# Fitting a minibinder to a hydrophobic ridge with charged edges

An exposed hydrophobic ridge flanked by charges poses a double problem: a binder must cover the greasy side chains while offering partners to the polar groups it takes away from water. Here that site lay on Na(+)-translocating NADH-quinone reductase subunit F from Flavobacterium.

Target sequence: MGTSKRFNETVNKLYKAFHENNLKPLSFQHCAVGTILDHKTYWKEFSDANGSLQLNYVGVVHQRLERKFNGYSPLELLEIEKTFLQGCGYQLPLHHTTFSSKKVGKKVLFNGLEAVIVLLCKFDNIPNVMNCSALFDYDGKQFHSTQTKYQDLVGV

Starting minibinder, 68 residues: GPVTEEDYRIYYQAVRAMRRRSSGRVARRLRRALRRMRRAWRRGDGERAYRISARALDLYDEVLDADD

Modelled complex:
């Protein structure tokens, strides 16, 4: 069994948002779910807050009526948002004093995307053997080596 | 199985929330849907109240799809 259409389309959208610096954890339109929904306002309609643990009434009825949004149910979208935020290091539910960070680093976003890929594979019964560094063209470990070498240069 | 009172309240609250978020013609149609849902429920026709809510969601989803 290969990958699914919704999985492939979603990975492509997340890849684009990640590399275009258009992936923002605490944004209804630019979080992982907002990106999956083509930056439309749907997610705000189903969830009253970023990182919510449950759907609002509109979301619940859409779920009960088996509505899909780019192939995902409202509950699947809720799990994707929770998973992305937790992978980025957020504690859920978000505290009311949690502020949108100014700029979240690529490594933090990549950690969130890794968690989301695991979840998406589970949703579609895809074997979880994905190489996320290859999938997103991002080497999360090489930056540490470069930073060490820079310090060596300055310390001479 | 049959539409329970709890089901009806959930459907009604969802349509009410959608109406409050809407304006113009869409809000008017959702307001009418709420009146028709209440009428159907009072007559014991929970299935009709459910079908009205489903059509209301279809209308609302079309509006969401049309937004940028």
């Amino acid at each position: 069994m290969g990958t699914s259409k919704r999985f492939n389309e979603t990975v492509n959208k997340l890849y684009k948002a990640f590399h275009e610096n258009n992936l923002k954890p605490l944004s209804f339109q630019h979080c992982a779910v907002g990106t999956i929904l083509d930056h439309k306002t749907y997610w705000k309609e189903f969830s009253d807050a970023n990182g919510s643990l449950q759907l609002n009434y509109v979301g619940v009825v859409h779920q009960r009526l088996e509505r899909k949004f780019n192939g995902y149910s409202p509950l699947e979208l809720l799990e994707i948002e929770k998973t992305f935020l937790q992978g980025c290091g957020y504690q859920l539910p978000l505290h009311h004093t949690t502020f949108s960070s100014k700029k979240v680093g690529k490594k933090v976003l990549f950690n969130g995307l890794e968690a989301v890929i695991v979840l998406l594979c589970k949703f579609d019964n895809i074997p979880n053997v994905m190489n996320c560094s290859a999938l997103f063209d991002y080497d999360g470990k090489q930056f540490h080596s470069t930073q060490t070498k820079y310090q060596d240069l300055v310390g001479v | 199985g049959p539409v329970t009172e709890e089901d009806y309240r959930i459907y009604y609250q969802a349509v009410r929330a959608m109406r409050r978020r809407s304006s113009g013609r869409v809000a008017r149609r959702l307001r009418r849907a709420l009146r028709r849902m209440r009428r159907a429920w009072r007559r014991g026709d929970g299935e009709r109240a459910y079908r009205i809510s489903a059509r209301a969601l279809d209308l609302y989803d079309e509006v969401l799809d049309a937004d940028d």

The target's Tyr57, Val58, Val61 and Leu65 formed the ridge, with its Glu45, Arg64 and Arg67 alongside. The binder met them with its first and third helices. All structures and outcomes were computed, and none was tested by experiment.

Each design mutated the baseline, meaning the best binder so far, and was compared with it. Only gains were carried forward. Residues belong to the binder unless marked as the target's.

## Design 1

Tyrosine in place of Arg21 was predicted to be very harmful. This first-helix arginine had formed a salt bridge with target Glu45 and hydrogen-bonded to its backbone. Tyrosine lacks the positive charge, which may be why no reliable pose emerged.

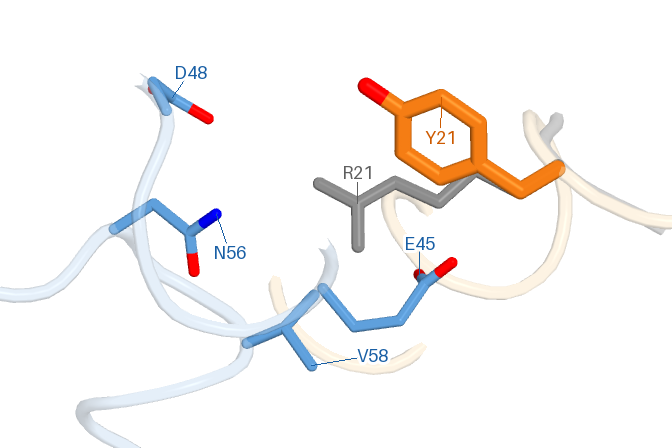
Tyrosine (orange) in place of Arg21 (gray), overlaid on the earlier pose near target Glu45, Asp48, Asn56 and Val58 (blue). Each close-up shows one of several predicted models, with close polar atoms joined by dashes; a bond that most other predictions lack is treated as absent in the text.

## Design 2

Leucine in place of Ala14, phenylalanine in place of Leu64 and asparagine in place of Asp68 gave a large predicted loss. Ala14 had nestled against target Tyr57 and Val61, and Leu64 against target Tyr42 and Glu45, while Asp68 had no steady partner. Crowding was plausible, although the binder's placement was too uncertain to tell.

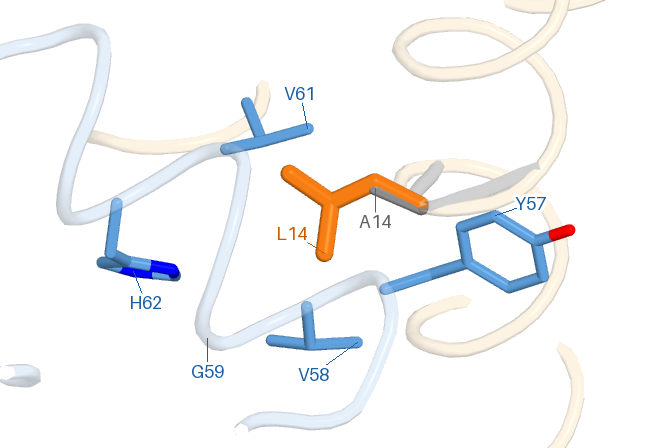
Leucine in place of Ala14, overlaid on the earlier pose near target Tyr57, Val58 and Val61.

## Design 3

Histidine in place of Arg21, asparagine in place of Asp61 and leucine in place of Asp65 were expected to hurt badly. The original residues had hydrogen-bonded to target Glu45, His62 and Tyr42, respectively. Disturbing this polar edge probably explained the lack of a convincing complex.

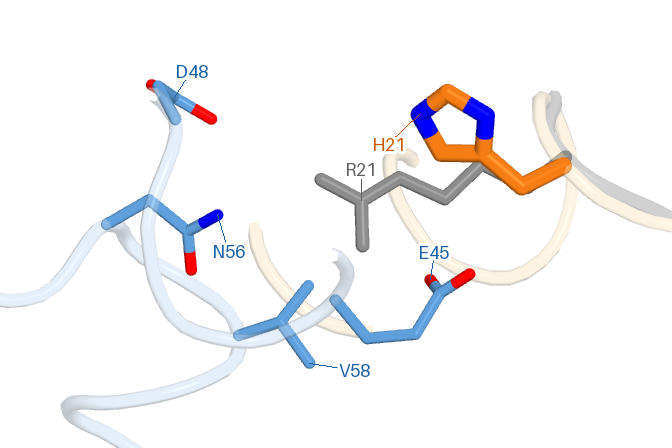
Histidine in place of Arg21, overlaid on the earlier pose near target Glu45.

## Design 4

Glutamine in place of Asp7 brought a large predicted loss. The aspartate had formed a salt bridge with target Arg64. Glutamine can still hydrogen-bond, so the failure to dock dependably suggested that the charge itself mattered.

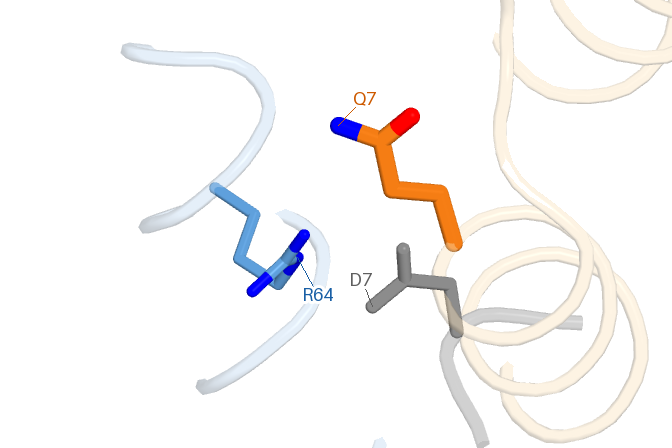
Glutamine in place of Asp7, beside target Arg64.

## Design 5

Leucine in place of Ile10 and isoleucine in place of Leu64 were predicted to be helpful, and both entered the baseline. Leu10 kept contact with target Tyr57 and also reached target Val60 and Val61. Ile64 retained target Tyr42 but left target Glu45, while Asp61 gained packing and a backbone hydrogen bond with that tyrosine. Either helix could have supplied the benefit.

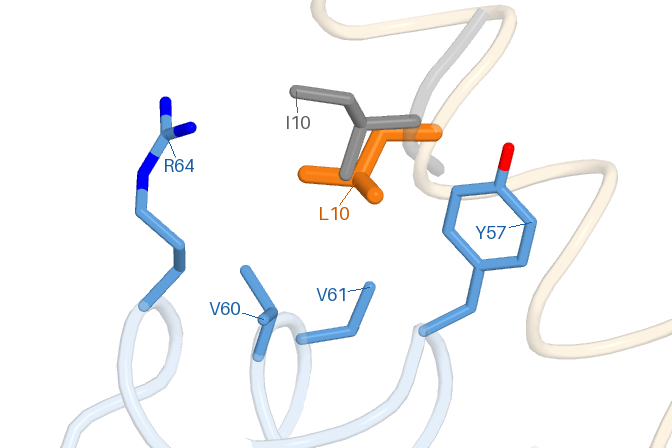
Leucine in place of Ile10, beside target Tyr57, Val60 and Val61.

## Design 6

Phenylalanine in place of Leu10 was expected to hurt severely. Leucine had fitted against target Tyr57, Val60 and Val61. The rigid ring yielded no trustworthy arrangement, suggesting that shape mattered as well as hydrophobicity.

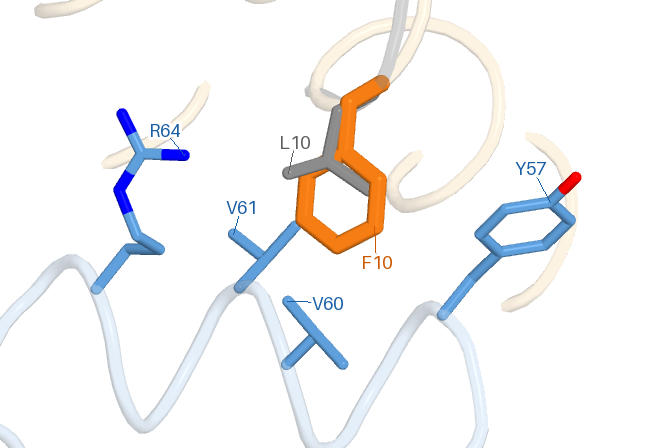
Phenylalanine in place of Leu10, overlaid on the earlier pose near target Tyr57, Val60 and Val61.

## Design 7

Valine in place of Ala14, alanine in place of Arg21 and phenylalanine in place of Tyr50 produced a large predicted loss. Ala14 had touched target Val58 and Val61, and Tyr50 target Leu65. Removing Arg21's salt bridge to target Glu45 was a likely cause of the uncertain docking, but was not isolated.

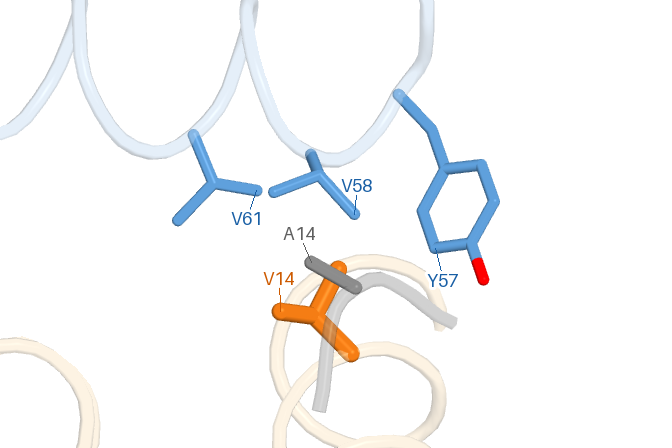
Valine in place of Ala14, beside target Tyr57, Val58 and Val61.

## Design 8

Phenylalanine in place of Leu10, tryptophan in place of Ile64 and leucine in place of Asp67 were predicted to be very harmful. Ile64 had rested on target Tyr42, and Asp67 had shared a backbone hydrogen bond with target Lys40. No clear pose resulted, and design 6 suggested that the phenylalanine alone could account for this.

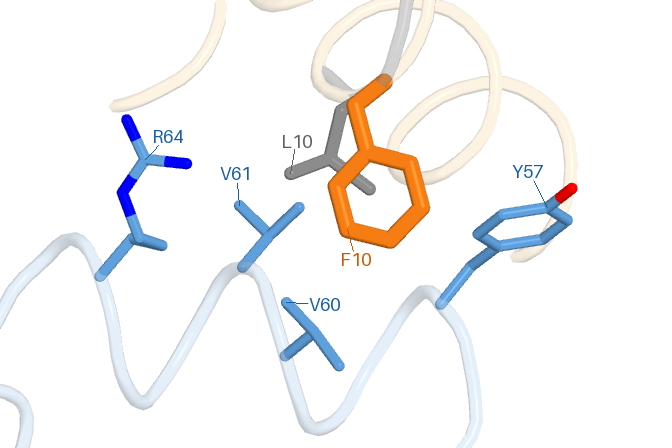
Phenylalanine in place of Leu10, overlaid on the earlier pose near target Tyr57, Val60 and Val61.

## Design 9

With isoleucine in place of Met18, glutamate in place of Tyr50 and tyrosine in place of Leu57, the predicted loss was large. Met18 had covered target Val58, Tyr50 target Leu65, and Leu57 target Val61, His62 and Leu65. Added charge and bulk on this mostly nonpolar surface may have prevented a settled fit.

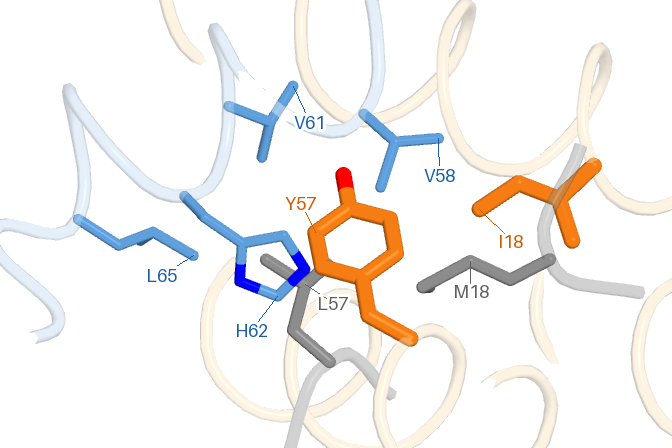
Tyrosine in place of Leu57 and isoleucine in place of Met18, beside target Val58, Val61, His62 and Leu65.

## Design 10

Leucine in place of Ala14 and alanine in place of Leu57 were expected to hurt greatly. Both positions had touched target Val61, from different helices. The swap preserved total volume but gave no credible complex, perhaps crowding one spot while hollowing another.

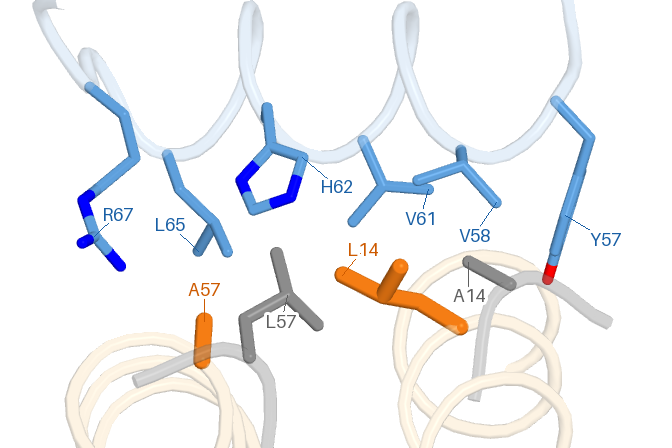
Leucine in place of Ala14 and alanine in place of Leu57, beside target Val58, Val61 and Leu65.

## Design 11

Serine in place of Asp61, glutamate in place of Asp65 and proline in place of Asp67 led to a large predicted loss. These aspartates had tied the third helix to target Lys40, Tyr42 and His62 through hydrogen bonds. Altered reach, or proline's disruption of the helix, could explain why the binder's position became uncertain.

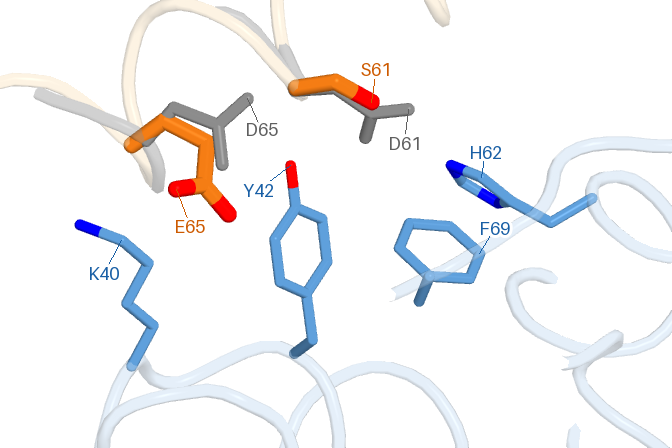
Glutamate in place of Asp65 and serine in place of Asp61, overlaid on the earlier pose near target Lys40, Tyr42 and His62.

## Design 12

Valine in place of Leu57, leucine in place of Ile64 and glutamine in place of Asp68 gave a large predicted gain and became the baseline. Where aspartate had found no steady partner, Gln68 lay against target Lys40 and hydrogen-bonded to the side chain and backbone of target Thr41. Leu64 regained target Glu45, and Val57 kept target His62 and Leu65.

Positions 10 and 57 both lost target Val61, and Asp65 lost its backbone hydrogen bond with target Lys40. Anchoring the terminus may have outweighed these costs, though no single mutation could be credited.

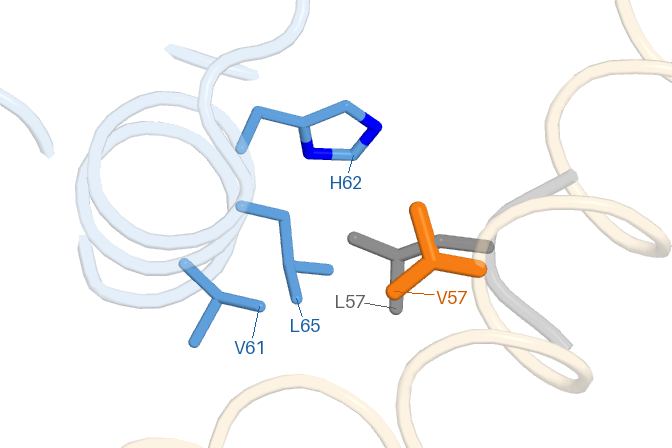
Valine in place of Leu57, beside target Val61, His62 and Leu65.

## Design 13

Valine in place of Ala14 and arginine in place of Leu64 were predicted to be very harmful. Val14 added contact with target Val58, and Arg64 a salt bridge with target Glu45. However, the binder shifted: Met18 left target Val58, and Arg21 and Gln68 lost hydrogen bonds to the target's backbone. The new contacts apparently came at the expense of better ones.

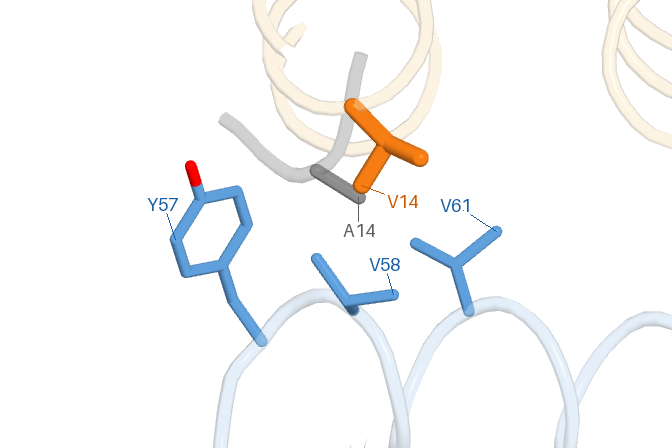
Valine in place of Ala14, beside target Tyr57, Val58 and Val61.

## Design 14

Alanine in place of Leu10 and leucine in place of Met18 were expected to hurt badly. Leu10 had covered target Tyr57 and Val60, and Met18 target Val58. Shorter side chains may have fallen short of the ridge, leaving no well-defined pose.

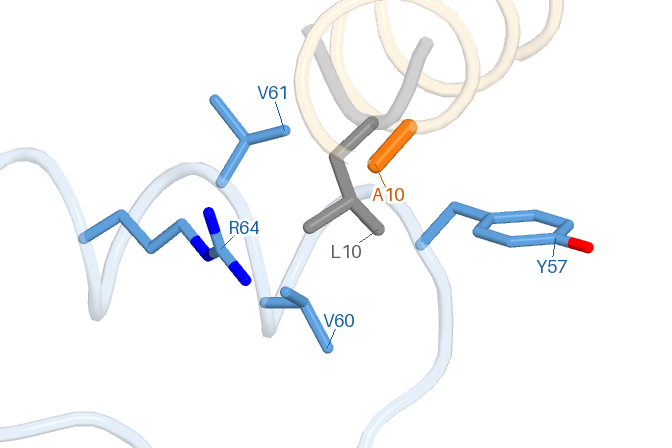
Alanine in place of Leu10, beside target Tyr57 and Val60.

## Design 15

Glutamate in place of Tyr11, serine in place of Asp58 and tyrosine in place of Leu64 brought a large predicted loss. The mutations removed a ring from target Val61, gave up a salt bridge with target Arg67 and added bulk near target Tyr42. Any of these could have made the docking unreliable.

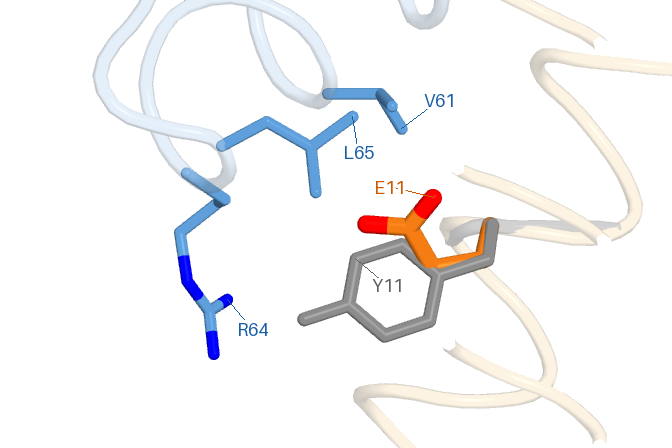
Glutamate in place of Tyr11, overlaid on the earlier pose near target Val61, Arg64 and Leu65.

## Design 16

Isoleucine in place of Leu10 was expected to help, and was carried forward. It touched target Tyr57 and Val60 just as leucine had, while Val57 gained contact with target Val61. Different branching may have seated the helices better, although position 10's own contacts did not explain the gain.

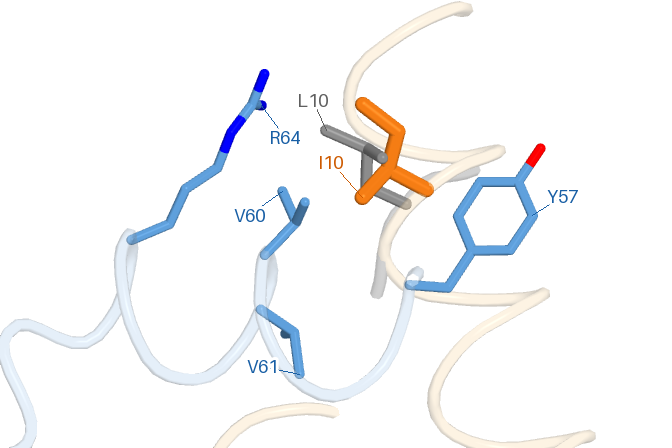
Isoleucine in place of Leu10, beside target Tyr57, Val60 and Val61.

## Design 17

Tyrosine in place of Asp7, leucine in place of Arg21 and isoleucine in place of Asp65 were predicted to be severely harmful. They removed the salt-bridge partners of target Arg64 and Glu45 and a hydrogen-bond partner of target Tyr42. No persuasive complex emerged, probably because packing could not replace those pairings.

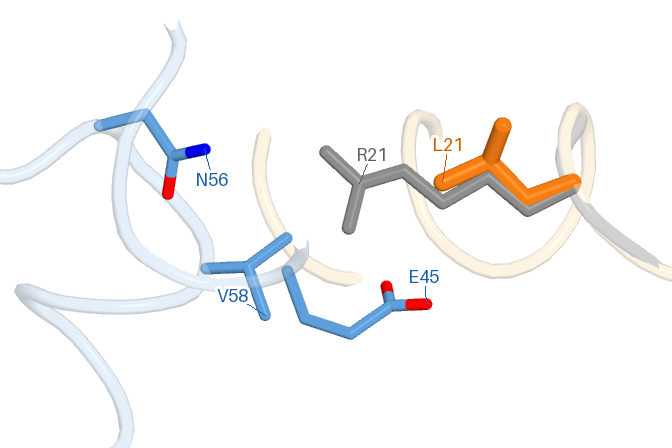
Leucine in place of Arg21, overlaid on the earlier pose near target Glu45.

## Design 18

Asparagine in place of Val57 and methionine in place of Asp65 gave a large predicted loss. The binder adopted a different pose, with position 57 leaving target Val61, His62 and Leu65 for target Leu53 and Leu92. Met65 had no steady partner, whereas aspartate had hydrogen-bonded to target Tyr42. Reversing polarity at both positions plausibly spoiled the original match.

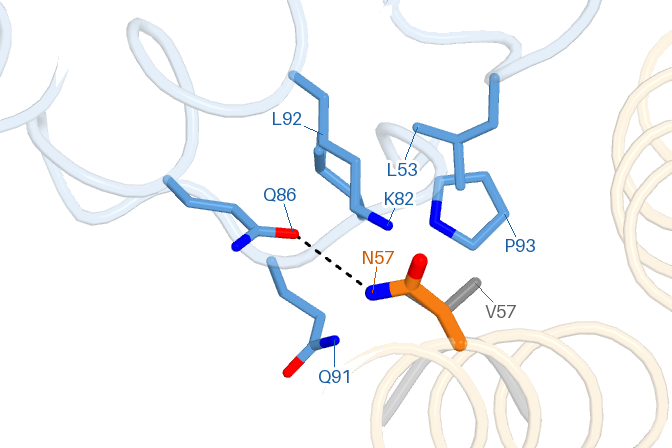
Asparagine in place of Val57, with the old binder overlaid on the new pose near target Leu53 and Leu92.

## What this target wants from a binder

Design 16 ranked best overall: GPVTEEDYRIYYQAVRAMRRRSSGRVARRLRRALRRMRRAWRRGDGERAYRISARAVDLYDEVLDADQ

It represented a large predicted gain over the start, yet differed only by valine in place of Leu57 and glutamine in place of Asp68.

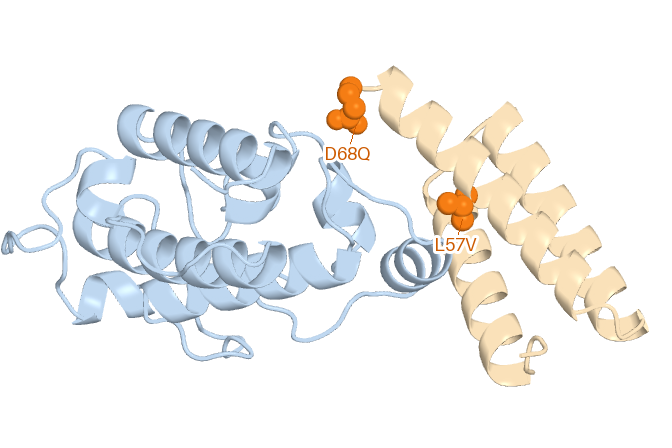
The final complex, with the target pale blue, the binder pale orange and side chains that differ from the start as orange spheres.

Over the ridge, the predictions favored closely fitted nonpolar side chains: branched Ile10 and Val57, small Ala14 and flexible Met18, supported by the rings of Tyr11 and Tyr50. Nearby, Leu64 suited target Tyr42 and Glu45.

At the edges they favored opposite charges, with Asp7 facing target Arg64, Arg21 facing target Glu45 and Asp58 facing target Arg67. Hydrogen bonds from Tyr60, Asp61, Asp65 and Gln68 reached target Glu45, His62, Tyr42 and Thr41, respectively.

Single mutations argued most directly against neutralizing Asp7 or putting an aromatic ring at position 10 or 21. Combined mutations suggested, less firmly, avoiding a larger residue at 14, a polar one at 57, an aromatic or charged one at 64, and a hydrophobic one at 65.